How does a small protein grip a surface made mostly of helices, where greasy side chains lie among polar and charged ones? It has to cover the nonpolar patches while leaving the polar groups either a partner or access to water. Here that surface belongs to FlgC, a rod protein of the flagellar basal body in Pseudomonadota.

The target sequence is: MSLENIMSISAGAMDAQTVRLNLAASNVANADTVDSSPETAFKAKRAVFKTILEDQVHRGGRAYAGSVKVSEISEDQSAHPALYDPSHPFANQSGYVFGSNVDVMSEMVDIKAATRHFESAVEASNSAKRLLMRTIEMLQK

The starting binder, a minibinder of 66 residues, is: MNKEIKESYKRNQESAEKQVEIIKKLIKNYPKGSYNGKKKKQLYEVLAEAFQPMKDKYREFIESLE

The two are predicted to dock like this:
């Protein structure tokens, strides 16, 4: 495992957590939206992560195992709340609107997790960079 | 050194900077009477506290590759 590979893995992890945080921001921004039916109401978005298990470099045959990438954005299938508001322009014939299925407590947990994972990846990248610089200095002396 | 890594950092730094700006405006202009009210404003504050250091760290890493 080269130091360059460790830095690449760490950068990928940072990117994945950045996507995760961006999705949380979008979910929070849409948490209060309403619609006329559950089918069209805003659904919380989640990143689906994939771990790279195989070497992605053809030349040299090096292993990049352990990289994390966002493979897709999925939608939460949880139920949408029905809210009685018959004066609302989107209210159905029964007087109901349907809110998002965003759970604000779940978003809080996810934001904290993404931040923690991002910080860990930064620390890994910094450690690899310091080791690389020390190695270069030894070769130049 | 690695162009792919530097481009990822630049893209993500720009994204985080835009999010911080948007979130700060939302906090400043937060409308009263939303059905998630006070908790949503608190979440925006938590989001800003998450994105700000992320933006700063990406900028630091970009500078270290120059």
């Amino acid at each position: 495992m080269s130091l360059e590979n460790i830095m690449s893995i760490s950068a990928g992890a940072m990117d994945a957590q950045t996507v995760r945080l961006n999705l949380a921001a979008s979910n929070v921004a849409n948490a209060d939206t309403v619609d006329s039916s559950p089918e069209t109401a805003f659904k919380a978005k989640r990143a689906v992560f994939k771990t790279i298990l195989e070497d992605q470099v053809h030349r040299g045959g090096r292993a990049y195992a352990g990289s994390v990438k966002v493979s897709e954005i999925s939608e939460d299938q949880s139920a949408h709340p029905a809210l009685y508001d018959p004066s609302h322009p989107f209210a159905n014939q029964s007087g109901y609107v349907f809110g998002s299925n965003v759970d604000v407590m779940s978003e809080m947990v996810d934001i904290k997790a993404a931040t923690r994972h991002f910080e860990s990846a930064v620390e890994a990248s910094n450690s690899a960079k310091r080791l690389l610089m020390r190695t270069i200095e030894m070769l130049q002396k | 050194m690695n162009k792919e890594i530097k481009e990822s950092y630049k893209r993500n730094q720009e994204s985080a900077e835009k999010q911080v700006e948007i979130i700060k405006k939302l906090i400043k202009n937060y409308p009263k009477g939303s059905y998630n009210g006070k908790k949503k404003k608190q979440l925006y504050e938590v989001l800003a506290e998450a994105f700000q250091p992320m933006k700063d760290k990406y900028r630091e890493f970009i500078e270290s590759l120059e």

All structures and outcomes here come from a computer model, not from measurement, and real binding may differ.

The binder meets the target with two helices. The first brings Ile5, Tyr9, Asn12 and Ser15 to the stretch from target Ala11 to Asn22. The second runs along the site from target Asp32, in a loop, to target Lys129. Each candidate is made from the best design so far and compared with it. Edits always refer to the binder.

Q: What does p.Arg11Lys, in the first helix, do?

A: Predicted affinity is about the same. Binder Arg11 only grazes target Asp15, and lysine keeps the positive charge but finds no lasting partner. There seems to be little to lose, and the edit is not kept.

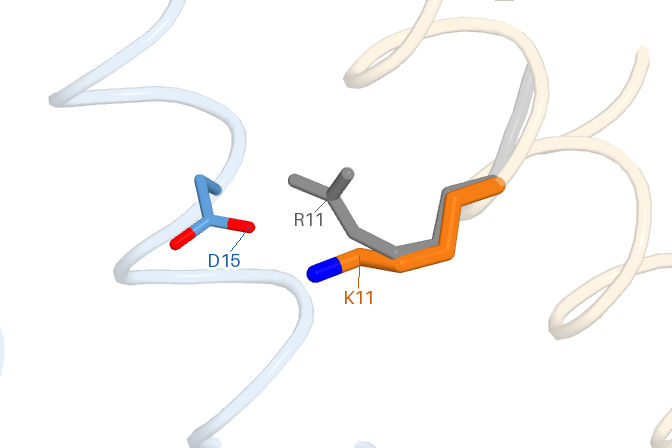
The p.Arg11Lys edit beside target Asp15, with the old side chain gray, the new one orange and target residues blue, as in all the close-ups. Throughout, dashed lines are the polar contacts of just the one model drawn; the discussion ignores those that don't recur across predictions.

Q: How does p.Met1Ser + p.Lys57Ser fare?

A: The predicted effect is neutral, so neither edit is kept. Binder residue 1 has no stable contact in either form. Binder Lys57 lies against target Phe118 and Val122, as lysine's long carbon chain allows, while serine reaches only Phe118. The hydrogen bond from binder Asn36 to target Asp32 also disappears, at no evident cost.

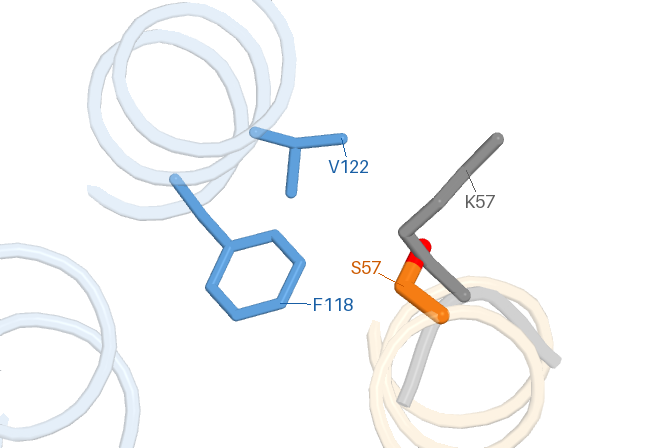
The p.Lys57Ser edit with target Phe118 and Val122.

Q: What happens with p.Met54Leu, in the second helix?

A: This candidate is predicted to bind more weakly and is set aside. Leucine touches the same target residues as methionine: Thr18, Leu21 and Phe118. Farther off, binder Lys40 leaves target Val28 and Ala29, and binder Asn36 loses its bond to Asp32. A branched side chain may seat the helix differently from flexible methionine, though the local contacts do not show why.

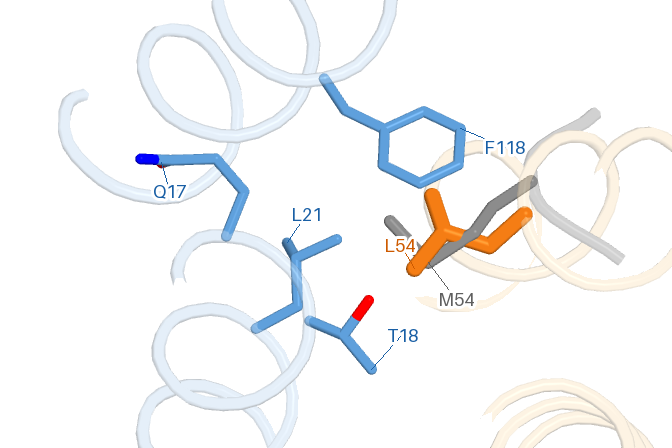
The p.Met54Leu edit among target Gln17, Thr18, Leu21 and Phe118.

Q: And p.Ser34Glu + p.Met54Leu?

A: Predicted affinity is lower, and the starting design stays. Binder Ser34, in a loop, brushes target Asp32, whereas glutamate holds no contact. Leu54 keeps methionine's neighbours, but binder Leu47 loses target Leu21. Since p.Met54Leu alone gives a similar result, the glutamate need not be to blame.

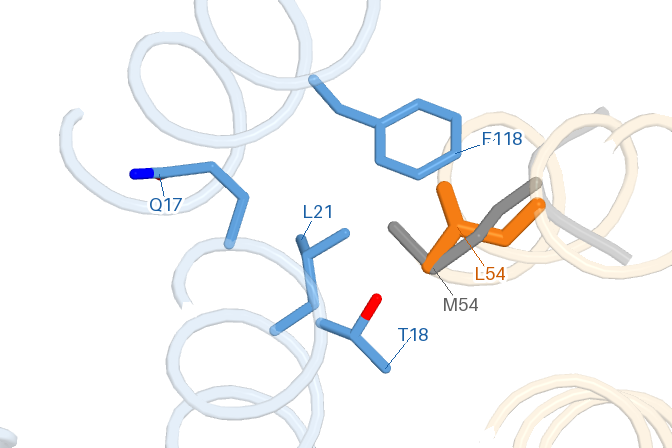
The p.Met54Leu edit of this pair, with target Gln17, Thr18, Leu21 and Phe118.

Q: What comes of p.Tyr44Asn + p.Phe51Pro, both in the second helix?

A: The candidate is far less likely to bind, by the model, and is dropped. Binder Tyr44 normally covers target Val28 and Ala29, and binder Phe51 covers Leu21, Asn22 and Ala25. With both rings gone, no reliable bound arrangement emerges. Lost nonpolar surface and proline's tendency to break helices are both plausible causes, and this pair cannot separate them.

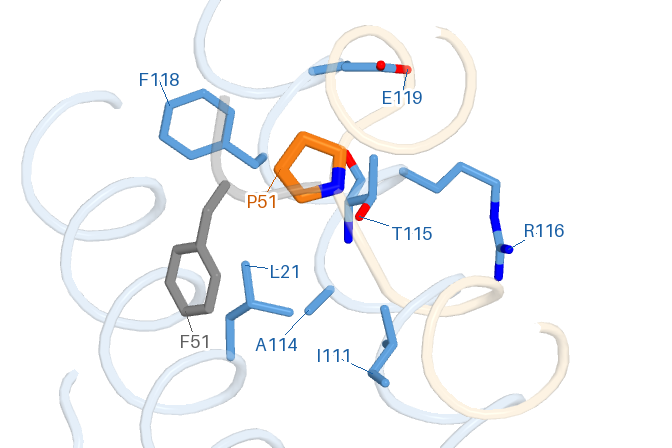
The p.Phe51Pro edit laid onto the earlier design's pose, with target residues including Leu21, Ile111, Thr115 and Phe118.

Q: Where does p.Ser15Asn + p.Tyr35Lys lead?

A: Predicted affinity hardly moves, and the pair is not adopted. Asparagine at binder position 15 preserves serine's hydrogen bond to target Asn22. Lysine at 35 gives up tyrosine's contacts with target Asp32 and Leu83, and the bond from binder Asn36 to Asp32 goes too. These contacts at the edge of the site appear dispensable.

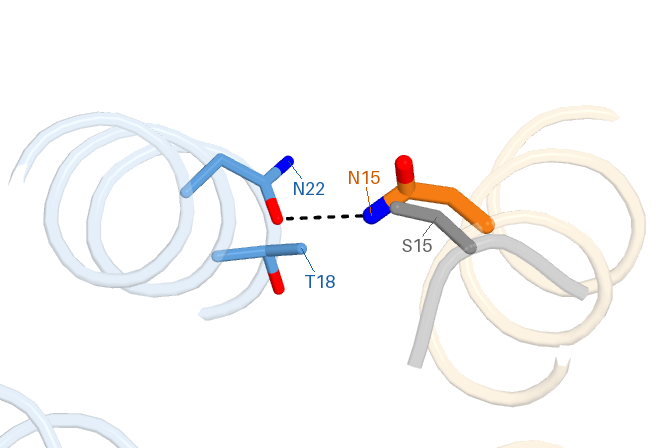
The p.Ser15Asn edit near target Thr18 and Asn22.

Q: What is the effect of p.Met54Leu + p.Tyr58Phe?

A: The predicted effect is strongly negative, so both edits are discarded. Binder Tyr58 rests on target Met14 and Phe118 and hydrogen bonds to Thr18 and the Met14 backbone. Phenylalanine keeps the ring contacts but, lacking a hydroxyl, loses the bonds. Leu54 retains its neighbours, while binder Leu47 shifts from target Leu21 to Ala24 and binder Ile5 leaves Ala11. The drop exceeds that of p.Met54Leu alone, so changes on adjacent helical turns may compound each other.

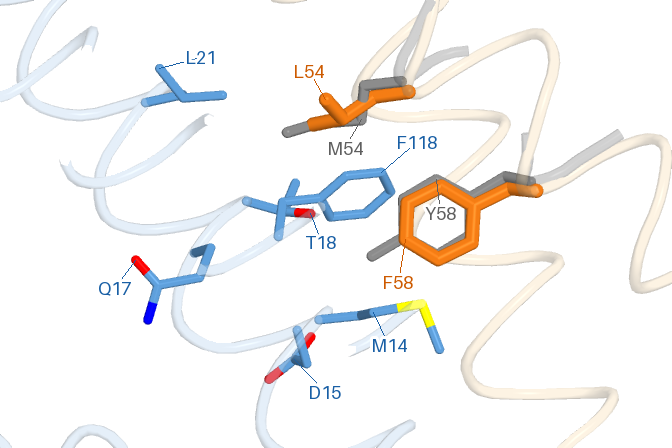
The p.Tyr58Phe and p.Met54Leu edits, with target residues including Met14, Thr18, Leu21 and Phe118.

Q: How does the first helix respond to p.Asn12Tyr?

A: The binder becomes much less likely to bind, by the model, and the edit is rejected. Binder Asn12 hydrogen bonds to target Asp15 and sits against Thr18. With tyrosine there, the model cannot place the binder with any certainty. This single edit suggests a snug polar spot that suits a compact amide and cannot fit a large ring.

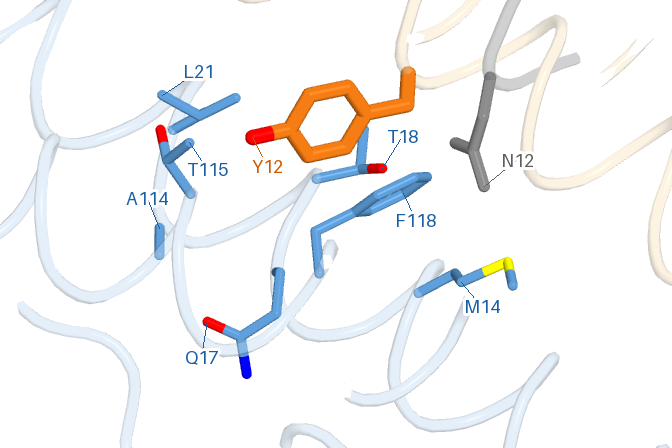
The p.Asn12Tyr edit, with target residues including Met14, Thr18, Leu21 and Phe118.

Q: What follows from p.Lys40Glu + p.Ala50Pro?

A: Predicted affinity is far lower, and neither edit survives. Binder Lys40 lies on target Val28 and Ala29, hydrogen bonds to the Ala29 backbone and forms a salt bridge with Asp32. Glutamate instead brings a negative charge close to that aspartate. Pro50 keeps alanine's contact with target Leu21 and adds Thr115, but lacks the backbone NH that a helix needs. Binder Asn36 and Leu47 also lose contacts, while Leu26 picks up target Ala29. Repulsion, helix strain or both could be responsible.

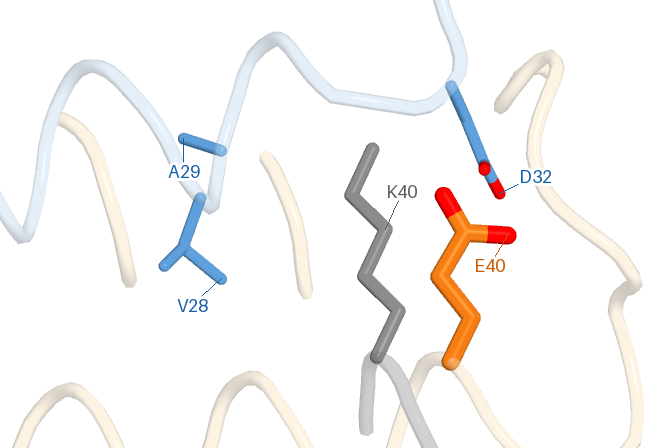
The p.Lys40Glu edit facing target Val28, Ala29 and Asp32.

Q: What about the neighbouring edits p.Ala50Thr + p.Phe51Asn?

A: This pair is predicted to bind much more weakly and is left behind. Binder Ala50 and Phe51 both cover target Leu21, and their replacements yield no trustworthy complex. Polar groups are probably a poor match for this greasy patch, and threonine also favors helices less than alanine does. Neither edit is tested alone.

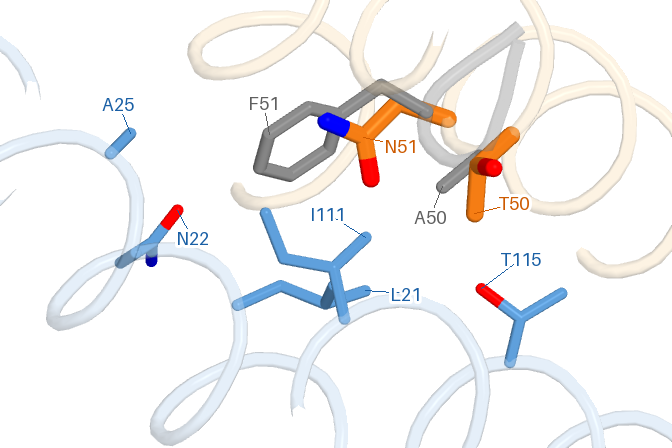
The p.Ala50Thr and p.Phe51Asn edits, with target Leu21, Asn22, Ala25, Ile111 and Thr115.

Q: How does p.Lys40Ile + p.Tyr58Phe compare?

A: It is about as likely to bind, by the model, and is not carried forward. Ile40 trades lysine's contacts, salt bridge included, for one with target Ala31. Phe58 again keeps Met14 and Phe118 without the hydrogen bonds. Binder Leu47 loses target Leu21, but binder Tyr35 gains contact with target Val34 and a hydrogen bond to Asp85, which may compensate. The hydroxyl at 58 is therefore not always required.

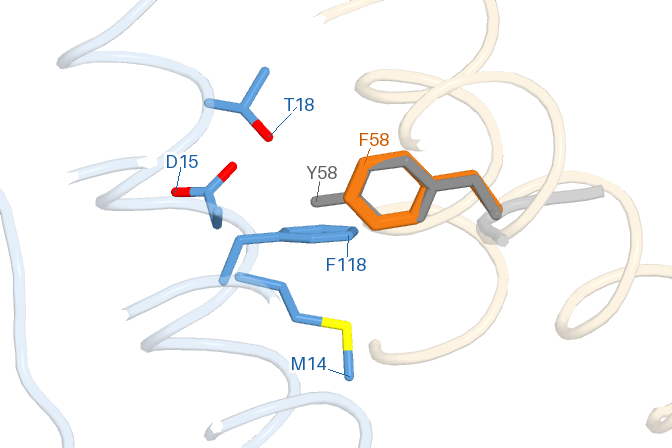
The p.Tyr58Phe edit with target Met14, Asp15, Thr18 and Phe118.

Q: What does p.Lys40Met do on its own?

A: Predicted affinity stays roughly level, and lysine remains. Methionine lies against target Val28, Ala31 and Asp32 with no salt bridge. Binder Glu4 gains target Gly60, while binder Leu47 loses Leu21. Nonpolar contact can apparently stand in for the charge pair, so the earlier result with glutamate and proline is unlikely to reflect just a missing bridge.

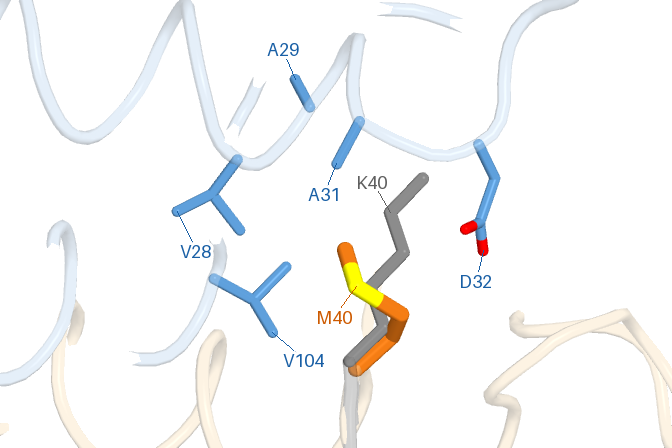
The p.Lys40Met edit with target Val28, Ala29, Ala31, Asp32 and Val104.

Q: What happens with p.Met1Ser + p.Ser64Asp, at opposite ends of the chain?

A: The predicted effect is positive, and this becomes the best design so far. Asp64 turns serine's hydrogen bond with target Lys129 into a salt bridge. Ser1 just skims target Glu4, where methionine had no lasting contact. The charge pair is the likelier cause, since p.Met1Ser appeared earlier in a neutral pair, but aspartate is never tested alone. Both edits carry forward.

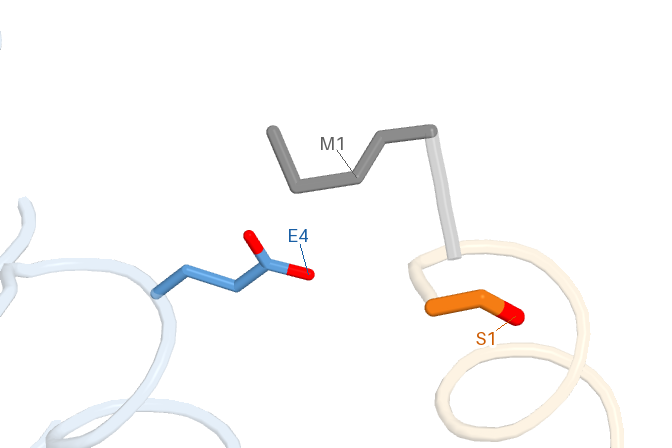
The p.Met1Ser edit near target Glu4, with the earlier binder laid onto this candidate's pose.

Q: What does p.Leu43Ala, in the second helix, bring?

A: The binder is predicted to bind more tightly, and the edit joins Ser1 and Asp64 in the best design so far. Binder Leu43 touches target Val28, Val104 and Met108. Alanine keeps Val28 and Met108 but gives up Val104, and binder Val46 now reaches target Lys112. A smaller side chain that favors helices may let the two proteins settle together more comfortably.

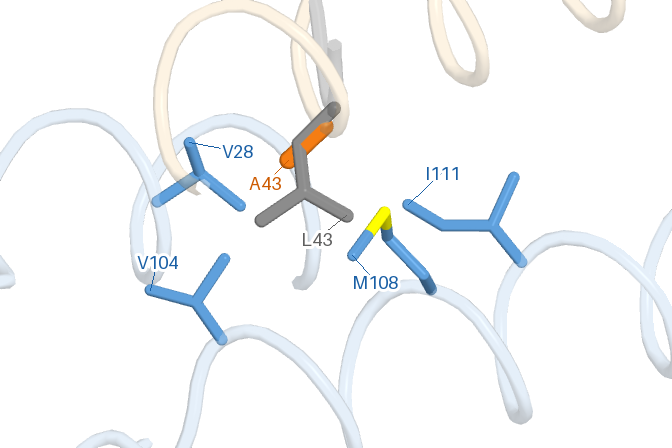
The p.Leu43Ala edit among target Val28, Val104, Met108 and Ile111.

Q: How does p.Asn2Met + p.Ser15Asn turn out?

A: The predicted effect is negligible, and the pair is passed over. Binder Asn2 has no regular partner, whereas methionine touches target Glu4 and Met7 and hydrogen bonds to Glu4 through its backbone. Asn15 again keeps the bond to target Asn22. Added contacts near a chain end, which is often mobile, need not bring a gain.

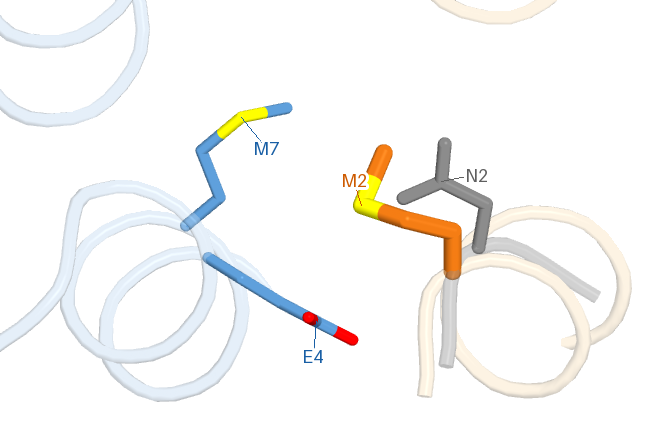
The p.Asn2Met edit beside target Glu4 and Met7.

Q: What does p.Met54Leu do in a binder carrying Ser1, Ala43 and Asp64?

A: Predicted affinity is essentially unchanged, and methionine stays. Leucine keeps target Thr18 and Phe118 but loses Leu21. The same edit was unfavorable in the starting design, so its cost seems to depend on the rest of the binder. The contacts do not explain the difference.

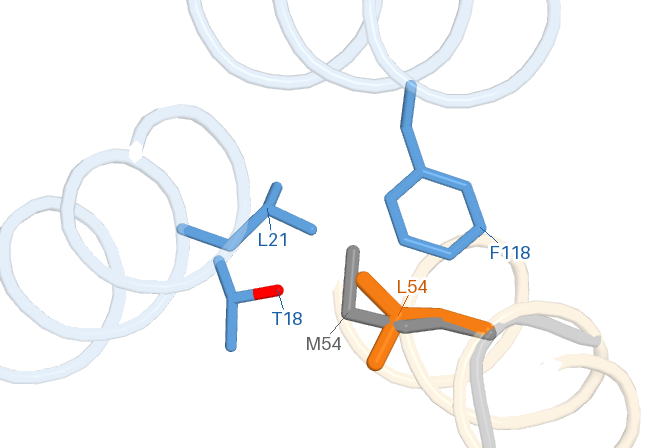
The p.Met54Leu edit with target Thr18, Leu21 and Phe118.

Q: And p.Lys57Ser by itself?

A: It is no more or less likely to bind, by the model, and is not kept. Serine again holds target Phe118 and loses Val122. Elsewhere, binder Asn36 touches and hydrogen bonds to target Asp32, and binder Lys39 meets Val104. As before, the long side chain at 57 looks optional.

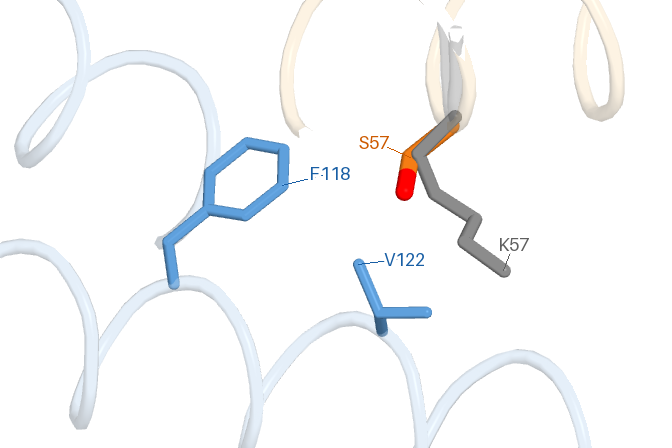
The p.Lys57Ser edit next to target Phe118 and Val122.

The best design overall is p.Met1Ser + p.Leu43Ala + p.Ser64Asp, with higher predicted affinity than the start and a confidently modelled interface.

Its sequence is: SNKEIKESYKRNQESAEKQVEIIKKLIKNYPKGSYNGKKKKQAYEVLAEAFQPMKDKYREFIEDLE

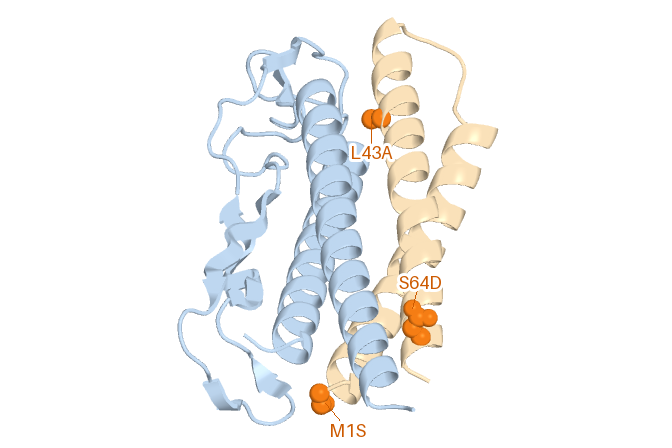
The whole final complex, with the target pale blue, the binder pale orange and the side chains that differ from the start as orange spheres.

What does this target want from a binder? The predictions favor an unbroken helix that lays nonpolar side chains along the site. Binder Ala43, Tyr44, Val46 and Leu47 cover the region of target Val28, Met108 and Ile111, with alanine preferred to leucine at 43. Binder Ala50, Phe51 and Met54 surround target Leu21, and Tyr58 and Phe61 meet Met14, as does Tyr9 from the first helix. Methionine at 54 and tyrosine at 58 are the safer choices, although each can be replaced in some settings.

Around that core, the predictions favor matched polar groups: compact Asn12 at target Asp15, serine or asparagine at 15 for target Asn22, and probably an acid at 64 for target Lys129. Position 40 accepts lysine or a nonpolar side chain, and positions 11, 35 and 57 tolerate the changes tried.

The model disfavors a bulky ring at 12, and leucine at 54 together with phenylalanine at 58. It also argues against proline within the second helix, polar replacements for Tyr44, Ala50 and Phe51, and a negative charge facing target Asp32 from position 40, though each of these is seen only alongside another edit.